# Study questions: a minibinder on a flavodoxin domain-containing protein

One lysine stands out in this site: a positive charge beside a surface rich in methionine and phenylalanine. It belongs to the target, a flavodoxin domain-containing protein from Anaerorhabdus furcosa. Structures and effects alike are computed from models of the interface, not measured by experiment.

Target sequence: MKQGIVIYGSHYGATEQYAREIAKQTGFECIQFQDIKSLDNYDTIVIGGGHYAGGITGLEKTMQKLPSYPVDLYIYSVGLSSKTKENLEKVNEAVRKIVPEEKVEDSHVFYYRGGMDMKKLSFIHKTMMKMMIGMTKKKPENELTSDDQGVIDLPNKAVDFVDVTQVNDLVRMIKG

Starting binder sequence: MKKLTEKEKETKRDYLEEQYFEGLDFIDFALNQMAKSGFKNAKELKKFLRKELKKAYKKELKKIN

Backbone model:
Amino acid sequence: MKQGIVIYGSHYGATEQYAREIAKQTGFECIQFQDIKSLDNYDTIVIGGGHYAGGITGLEKTMQKLPSYPVDLYIYSVGLSSKTKENLEKVNEAVRKIVPEEKVEDSHVFYYRGGMDMKKLSFIHKTMMKMMIGMTKKKPENELTSDDQGVIDLPNKAVDFVDVTQVNDLVRMIKG
Amino acid sequence: MKKLTEKEKETKRDYLEEQYFEGLDFIDFALNQMAKSGFKNAKELKKFLRKELKKAYKKELKKIN
Repeated sequence: MKQGIVIYGSHYGATEQYAREIAKQTGFECIQFQDIKSLDNYDTIVIGGGHYAGGITGLEKTMQKLPSYPVDLYIYSVGLSSKTKENLEKVNEAVRKIVPEEKVEDSHVFYYRGGMDMKKLSFIHKTMMKMMIGMTKKKPENELTSDDQGVIDLPNKAVDFVDVTQVNDLVRMIKG
Repeated sequence: MKKLTEKEKETKRDYLEEQYFEGLDFIDFALNQMAKSGFKNAKELKKFLRKELKKAYKKELKKIN
């Protein structure tokens, strides 16, 4: 093995945490996809990105910059959804819209649960605050249910399912 | 001067798009959880919040262009 690199797309911060853990365990370089200049001279490439309905952050742009020679490619995505068969199938479908099976086999495609802190996404947080205020004005305070309180709290919610040991399966496969 | 190069604008667009999709994913996750807990209007609220977030995204995108 000549050299490896981990390329990641920002999403919830969790994608970076997993990328840095993979890099720590493998000794690989670690950069954001926006910082790619050239992927020539790497023979192992790990691509990580946030999974959303429209795709996987940074995956297509990174695929466009792959070397002309074959590389050992690993893909992980990060999302909030649990690891049910249905959700894992959706992740695989999203990968396959961008990356054909001859480039990366299913055993090299991984999914890790991430996290999100709404307060760190300032334009989203501001938008949600406006919505919460508008919704509470339509209902008297004495009629607010626990469900209503859940909506009011949305702009301040955070979830954290990050467990960096999840990457051990991918790292074991790289190391053999 | 506060004039951005085309490369700087493209980086800002990428970052804004990532935030937008992060927000959509959060809305879907949160409202799906609320629906499982018996919140009756989760589907309509999700549709509304996604629409409002898209409006906000487009507004922020115009500031870059």

The lysine is target Lys61, and binder Asp14 forms a salt bridge with it. The binder presents two helices. Helix 1 runs past the target's Ser10–Tyr12 loop and the 121–124 stretch; helix 2 lies over target methionines such as Met131 and Met135. Each mutant below is compared with the baseline, meaning the best design so far, which is at first the starting binder.

1. Characterise the binding outcome of tyrosine in place of Glu10 together with phenylalanine in place of Glu22, both on helix 1. Impaired binding is predicted, so the baseline stays. Beforehand, Glu10 has no lasting contact with the target, while Glu22 rests against target Leu121. In the mutant, the model cannot place either new side chain reliably, so no contact explains the loss. Two bulky aromatics replacing two charges may be poorly accommodated, but the pair cannot be separated.

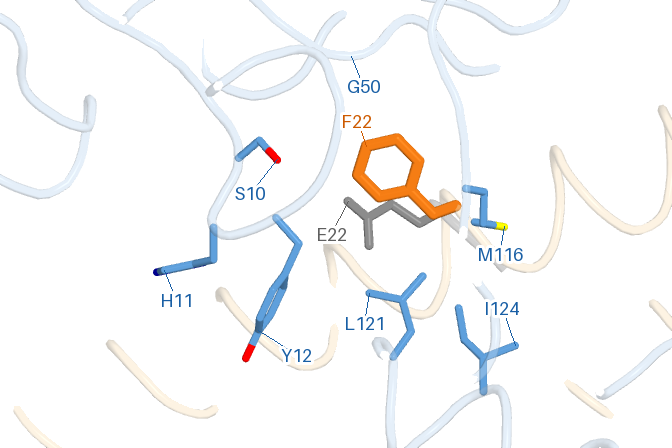
Close-up of phenylalanine in place of Glu22, with the old side chain gray, the new one orange and target residues including Ser10, Tyr12, Met116 and Leu121 blue. The close-ups each come from a single predicted structure, whose polar contacts are dashed; only those that persist from model to model count as bonds in the text.

2. Would a mutant with leucine in place of Phe29 (helix 1) and glutamine in place of Leu45 (helix 2) be a stronger or a weaker candidate for binding the target? Weaker, according to the prediction, and the baseline is kept. In the baseline, Phe29 sits among target Leu80, Val159 and Phe161, and Leu45 lies against target Met135. Neither replacement is placed reliably in the model. One swap shrinks an aromatic and the other puts a polar group by a methionine; either could cost binding, and nothing here tells them apart.

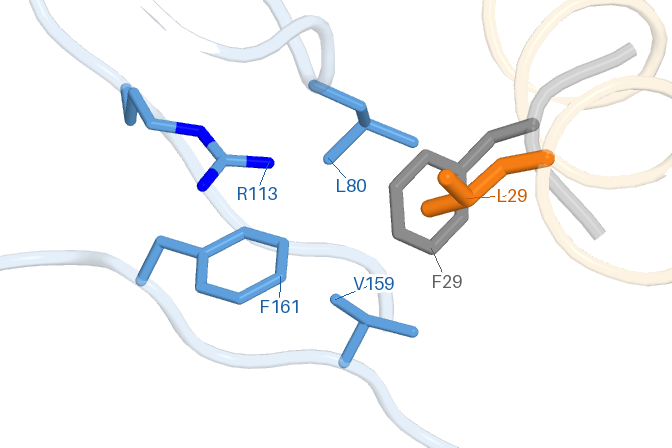
Close-up of leucine in place of Phe29, with target Leu80, Arg113, Val159 and Phe161.

3. True or false: compared with the baseline, methionine in place of both Glu22 and Phe26 on helix 1 changes binding to the target very little. True, as predicted; the baseline is unchanged. Glu22 touches only target Leu121, whereas Met22 also reaches Tyr12, Tyr52 and Met116. Met26 keeps Phe26's contacts with Met116, Met118 and Lys157 but gives up Leu154. Contact gained at one position may offset contact lost at the other.

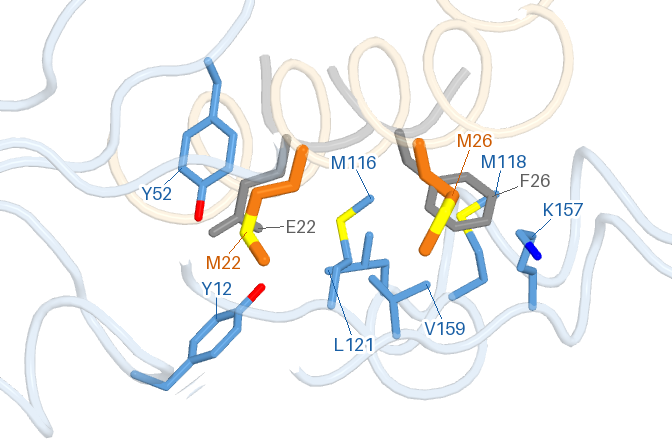
Close-up of methionine in place of Phe26 and Glu22, with target residues including Tyr12, Tyr52, Met116, Met118 and Leu121.

4. Characterise the binding outcome of tryptophan in place of Leu45 together with valine in place of Leu49, both on helix 2. Essentially unchanged binding is predicted, and the baseline stays. Trp45 keeps Leu45's contact with target Met135 and adds Met132 and Val151. Val49 still meets Met131 and now Met128 too. Elsewhere, binder Leu53 loses its contact with Phe123. Both new side chains remain hydrophobic on a hydrophobic surface, which may be why so little changes.

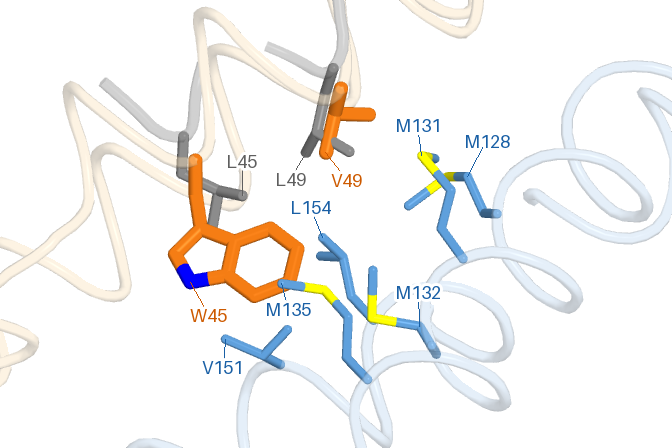
Close-up of tryptophan in place of Leu45 and valine in place of Leu49, with target residues including Met131, Met132, Met135 and Val151.

5. Would a mutant with glutamic acid in place of Gln19 and asparagine in place of Phe21, both on helix 1, be a stronger or a weaker candidate? Stronger, by prediction, and it becomes the new baseline. Gln19 merely lies against target Phe123 and Ile124. Glu19 keeps those contacts, adds Leu121, and hydrogen-bonds to the backbone of Ser122, Phe123 and Ile124. Asn21 still touches Tyr52, as Phe21 does. The new hydrogen bonds are a likely source of the gain, though the two swaps are not tested apart.

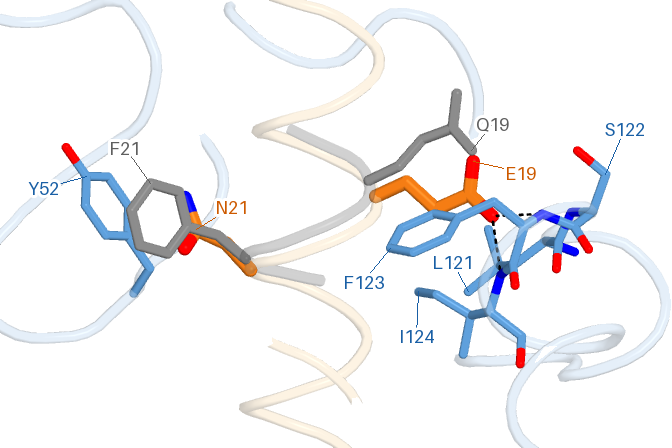
Close-up of glutamic acid in place of Gln19 and asparagine in place of Phe21, with target Tyr52, Leu121, Ser122, Phe123 and Ile124.

6. True or false: compared with the baseline, aspartic acid in place of Glu18 on helix 1 changes binding very little. True, the prediction says, and the baseline is retained. Glu18 sits against target Ser10 and Thr57. Asp18 keeps both neighbours and gains a hydrogen bond to Thr57, while binder Phe29 loses Val159. The swap preserves the negative charge and shortens the side chain, a modest change that fits a modest effect.

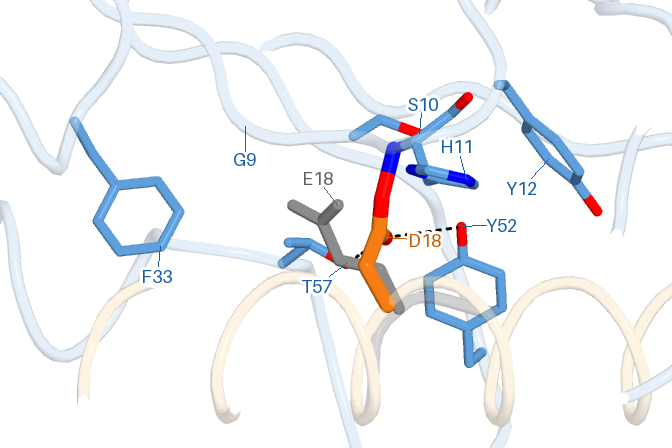
Close-up of aspartic acid in place of Glu18, with target residues including Ser10, His11, Tyr12 and Thr57.

7. Characterise the binding outcome of lysine in place of Glu18 (helix 1) together with leucine in place of Glu60 (helix 2). Impaired binding is predicted, so this mutant is set aside. Lys18 keeps target Ser10 but loses Thr57; Leu60 still meets Phe123, as Glu60 does. Nearby, Tyr15 loses His11, and Glu19 loses its hydrogen bond to the backbone of Ile124. Reversing the charge at position 18 may disturb this polar stretch, but the second swap leaves that unproven.

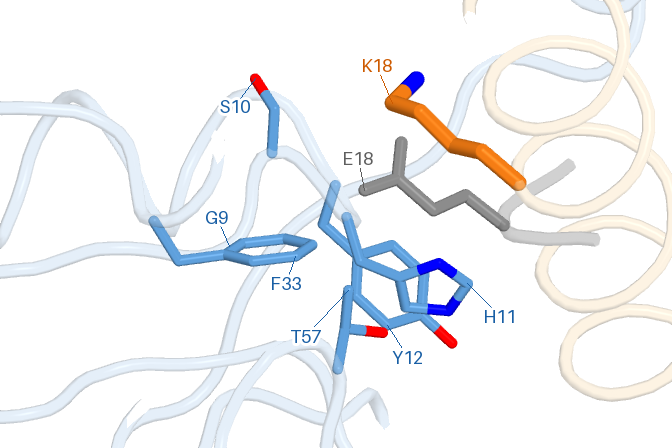
Close-up of lysine in place of Glu18, with target residues including Ser10, His11, Tyr12 and Thr57.

8. Would a mutant with isoleucine in place of Leu16 and aspartic acid in place of Glu18, both on helix 1, be a stronger or a weaker candidate? Stronger, the model suggests, and it becomes the baseline. Ile16 touches target Phe123 just as Leu16 does. Asp18 hydrogen-bonds to Ser10 but no longer meets Thr57, and Glu19 adds a hydrogen bond to Ser122. Since aspartic acid alone makes little difference on the same baseline, isoleucine seems to matter, at least alongside Asp18. Its own contact does not show why.

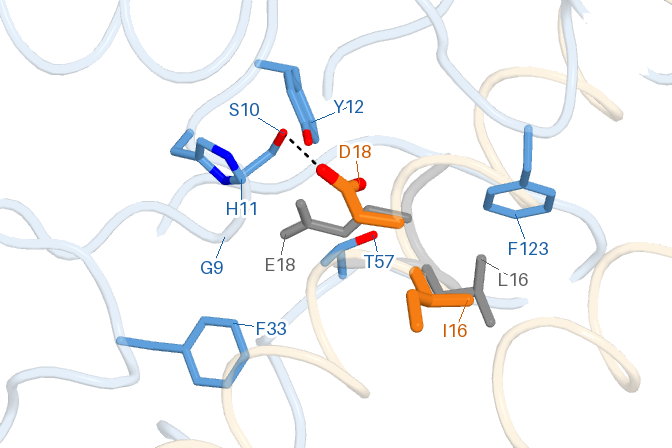
Close-up of aspartic acid in place of Glu18 and isoleucine in place of Leu16, with target residues including Ser10, Tyr12, Thr57 and Phe123.

9. True or false: compared with the baseline, leucine in place of Asp25 on helix 1 changes binding very little. True, by prediction; the baseline stands. Asp25 hydrogen-bonds to the backbone of target Leu80, while Leu25 rests against that same residue. Binder Phe26 loses Leu80 in the process. A polar contact is exchanged for a hydrophobic one, and the two may be worth about the same here.

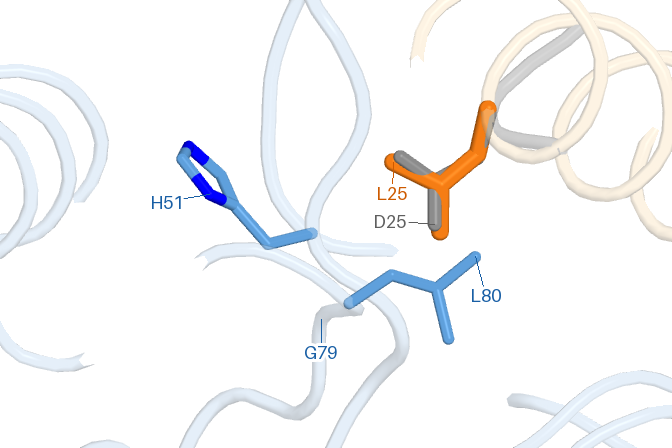
Close-up of leucine in place of Asp25, with target His51, Gly79 and Leu80.

10. Characterise the binding outcome of tryptophan in place of Glu10 on helix 1. Roughly unchanged binding is predicted, and the baseline remains. Glu10 forms a salt bridge with target Lys61; Trp10 has no lasting contact. Tyr15 also loses its hydrogen bond to Gln32, while Tyr57 gains Phe123. The salt bridge from position 10 therefore seems to contribute little.

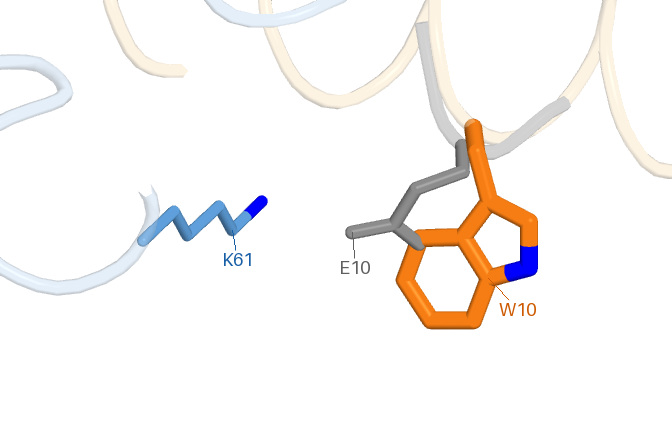
Close-up of tryptophan in place of Glu10, with target Lys61.

11. Would a mutant with phenylalanine in place of Leu49 on helix 2 be a stronger or a weaker candidate? Stronger, it is predicted, and it is the new baseline. Leu49 meets target Met128 and Met131. Phe49 keeps both and reaches Met132, Met135 and Val151 as well. As the only swap, it can take the credit: a larger, aromatic side chain probably covers more of this hydrophobic surface.

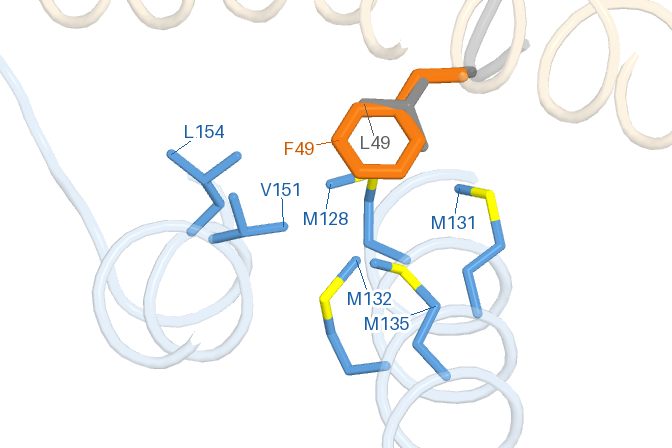
Close-up of phenylalanine in place of Leu49, with target residues including Met128, Met131, Met132, Met135 and Val151.

12. True or false: compared with the baseline, tyrosine in place of Glu19 and isoleucine in place of Asn21, both on helix 1, change binding very little. False; binding is predicted to deteriorate, and the baseline is kept. Glu19 hydrogen-bonds to Ser122 and to the backbone of Ser122, Phe123 and Ile124. Tyr19 still touches Leu121, Ser122 and Phe123, but makes none of those hydrogen bonds. Ile21 stays against Tyr52. Losing the charged group at position 19 probably hurts, though Ile21 may contribute.

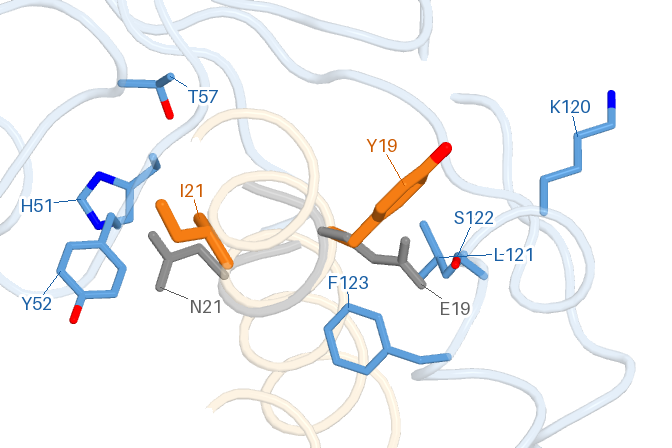
Close-up of tyrosine in place of Glu19 and isoleucine in place of Asn21, with target residues including Tyr52, Leu121, Ser122 and Phe123.

13. Characterise the binding outcome of lysine in place of Glu10 on helix 1. Little change in binding is predicted, so the baseline stays. Glu10's salt bridge with target Lys61 disappears, and Lys10 finds no lasting contact. Two lysines would repel each other if close, yet the prediction barely moves, which again suggests that position 10 is peripheral.

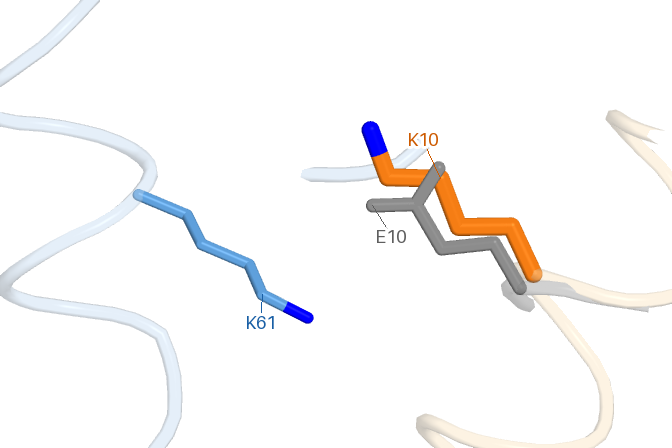
Close-up of lysine in place of Glu10, with target Lys61.

14. Would a mutant with asparagine in place of Thr11 and leucine in place of Met34, both on helix 1, be a stronger or a weaker candidate? Weaker, by prediction, and it is not carried forward. Thr11 and Asn11 alike only brush target Gln34. Met34 lies against Gly150 and Val151, whereas Leu34 has just a faint contact with Val151. Asp18 also loses Ser10. Leucine's shorter side chain may reach less of the target, but the two swaps are not separated.

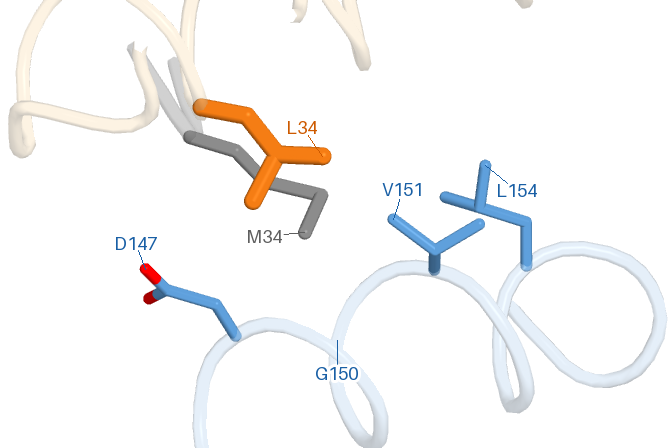
Close-up of leucine in place of Met34, with target Asp147, Gly150, Val151 and Leu154.

15. True or false: compared with the baseline, alanine in place of Glu22 and methionine in place of Ala30, both on helix 1, change binding very little. False; binding is predicted to improve, and this mutant becomes the baseline. Glu22 hydrogen-bonds to target Ser10 and touches Tyr12 and Met116. Ala22 gives up that bond but keeps both neighbours and adds Tyr52. Ala30 hardly meets Leu154, while Met30 lies against Leu154 and Lys157. The longer hydrophobic side chain at 30 may help, but credit belongs to the pair.

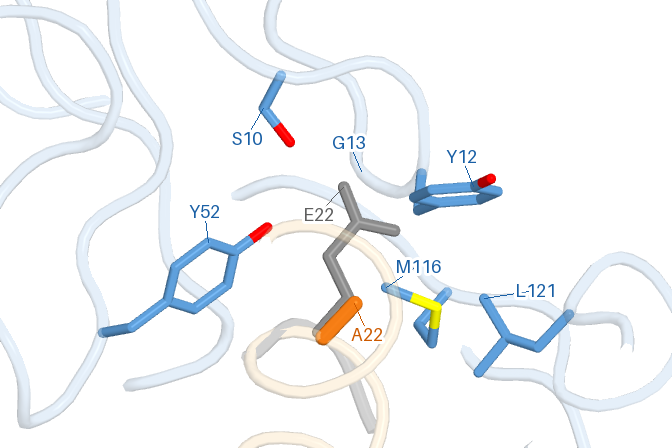
Close-up of alanine in place of Glu22, with target residues including Ser10, Tyr12, Tyr52, Met116 and Leu121.

This last mutant is the best design overall, and its binding is predicted to be far better than the starting binder's.

Final binder sequence: MKKLTEKEKETKRDYIEDEYNAGLDFIDFMLNQMAKSGFKNAKELKKFFRKELKKAYKKELKKIN

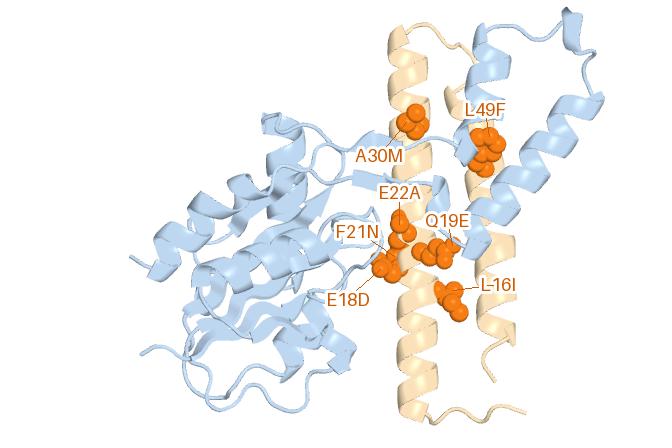
The whole final complex, with the target pale blue, the binder pale orange and the side chains that differ from the start shown as orange spheres.

What does this target want from a binder? The predictions favor a negative, hydrogen-bonding side chain at binder position 19, facing target residues 121–124; tyrosine there, tried with a second swap, fares worse. Position 18, beside Ser10, accepts either acid, while lysine appears in a weaker pair. Asp14 keeps its salt bridge with Lys61 in the final model, but position 10 tolerates tryptophan or lysine and need not supply another.

Over the target's methionines and Val151, position 49 favors a large aromatic: phenylalanine is the clearest single gain. Hydrophobic side chains also suit positions 16, 26, 29, 30 and 45, with isoleucine favored at 16 beside Asp18. At position 22, small alanine belongs to a winning pair, methionine to a neutral one and phenylalanine to a losing one, so bulk there is a risk rather than a proven fault. The predictions also advise caution about trimming Phe29 or Met34, or making position 45 polar, although each of those warnings rests on paired swaps.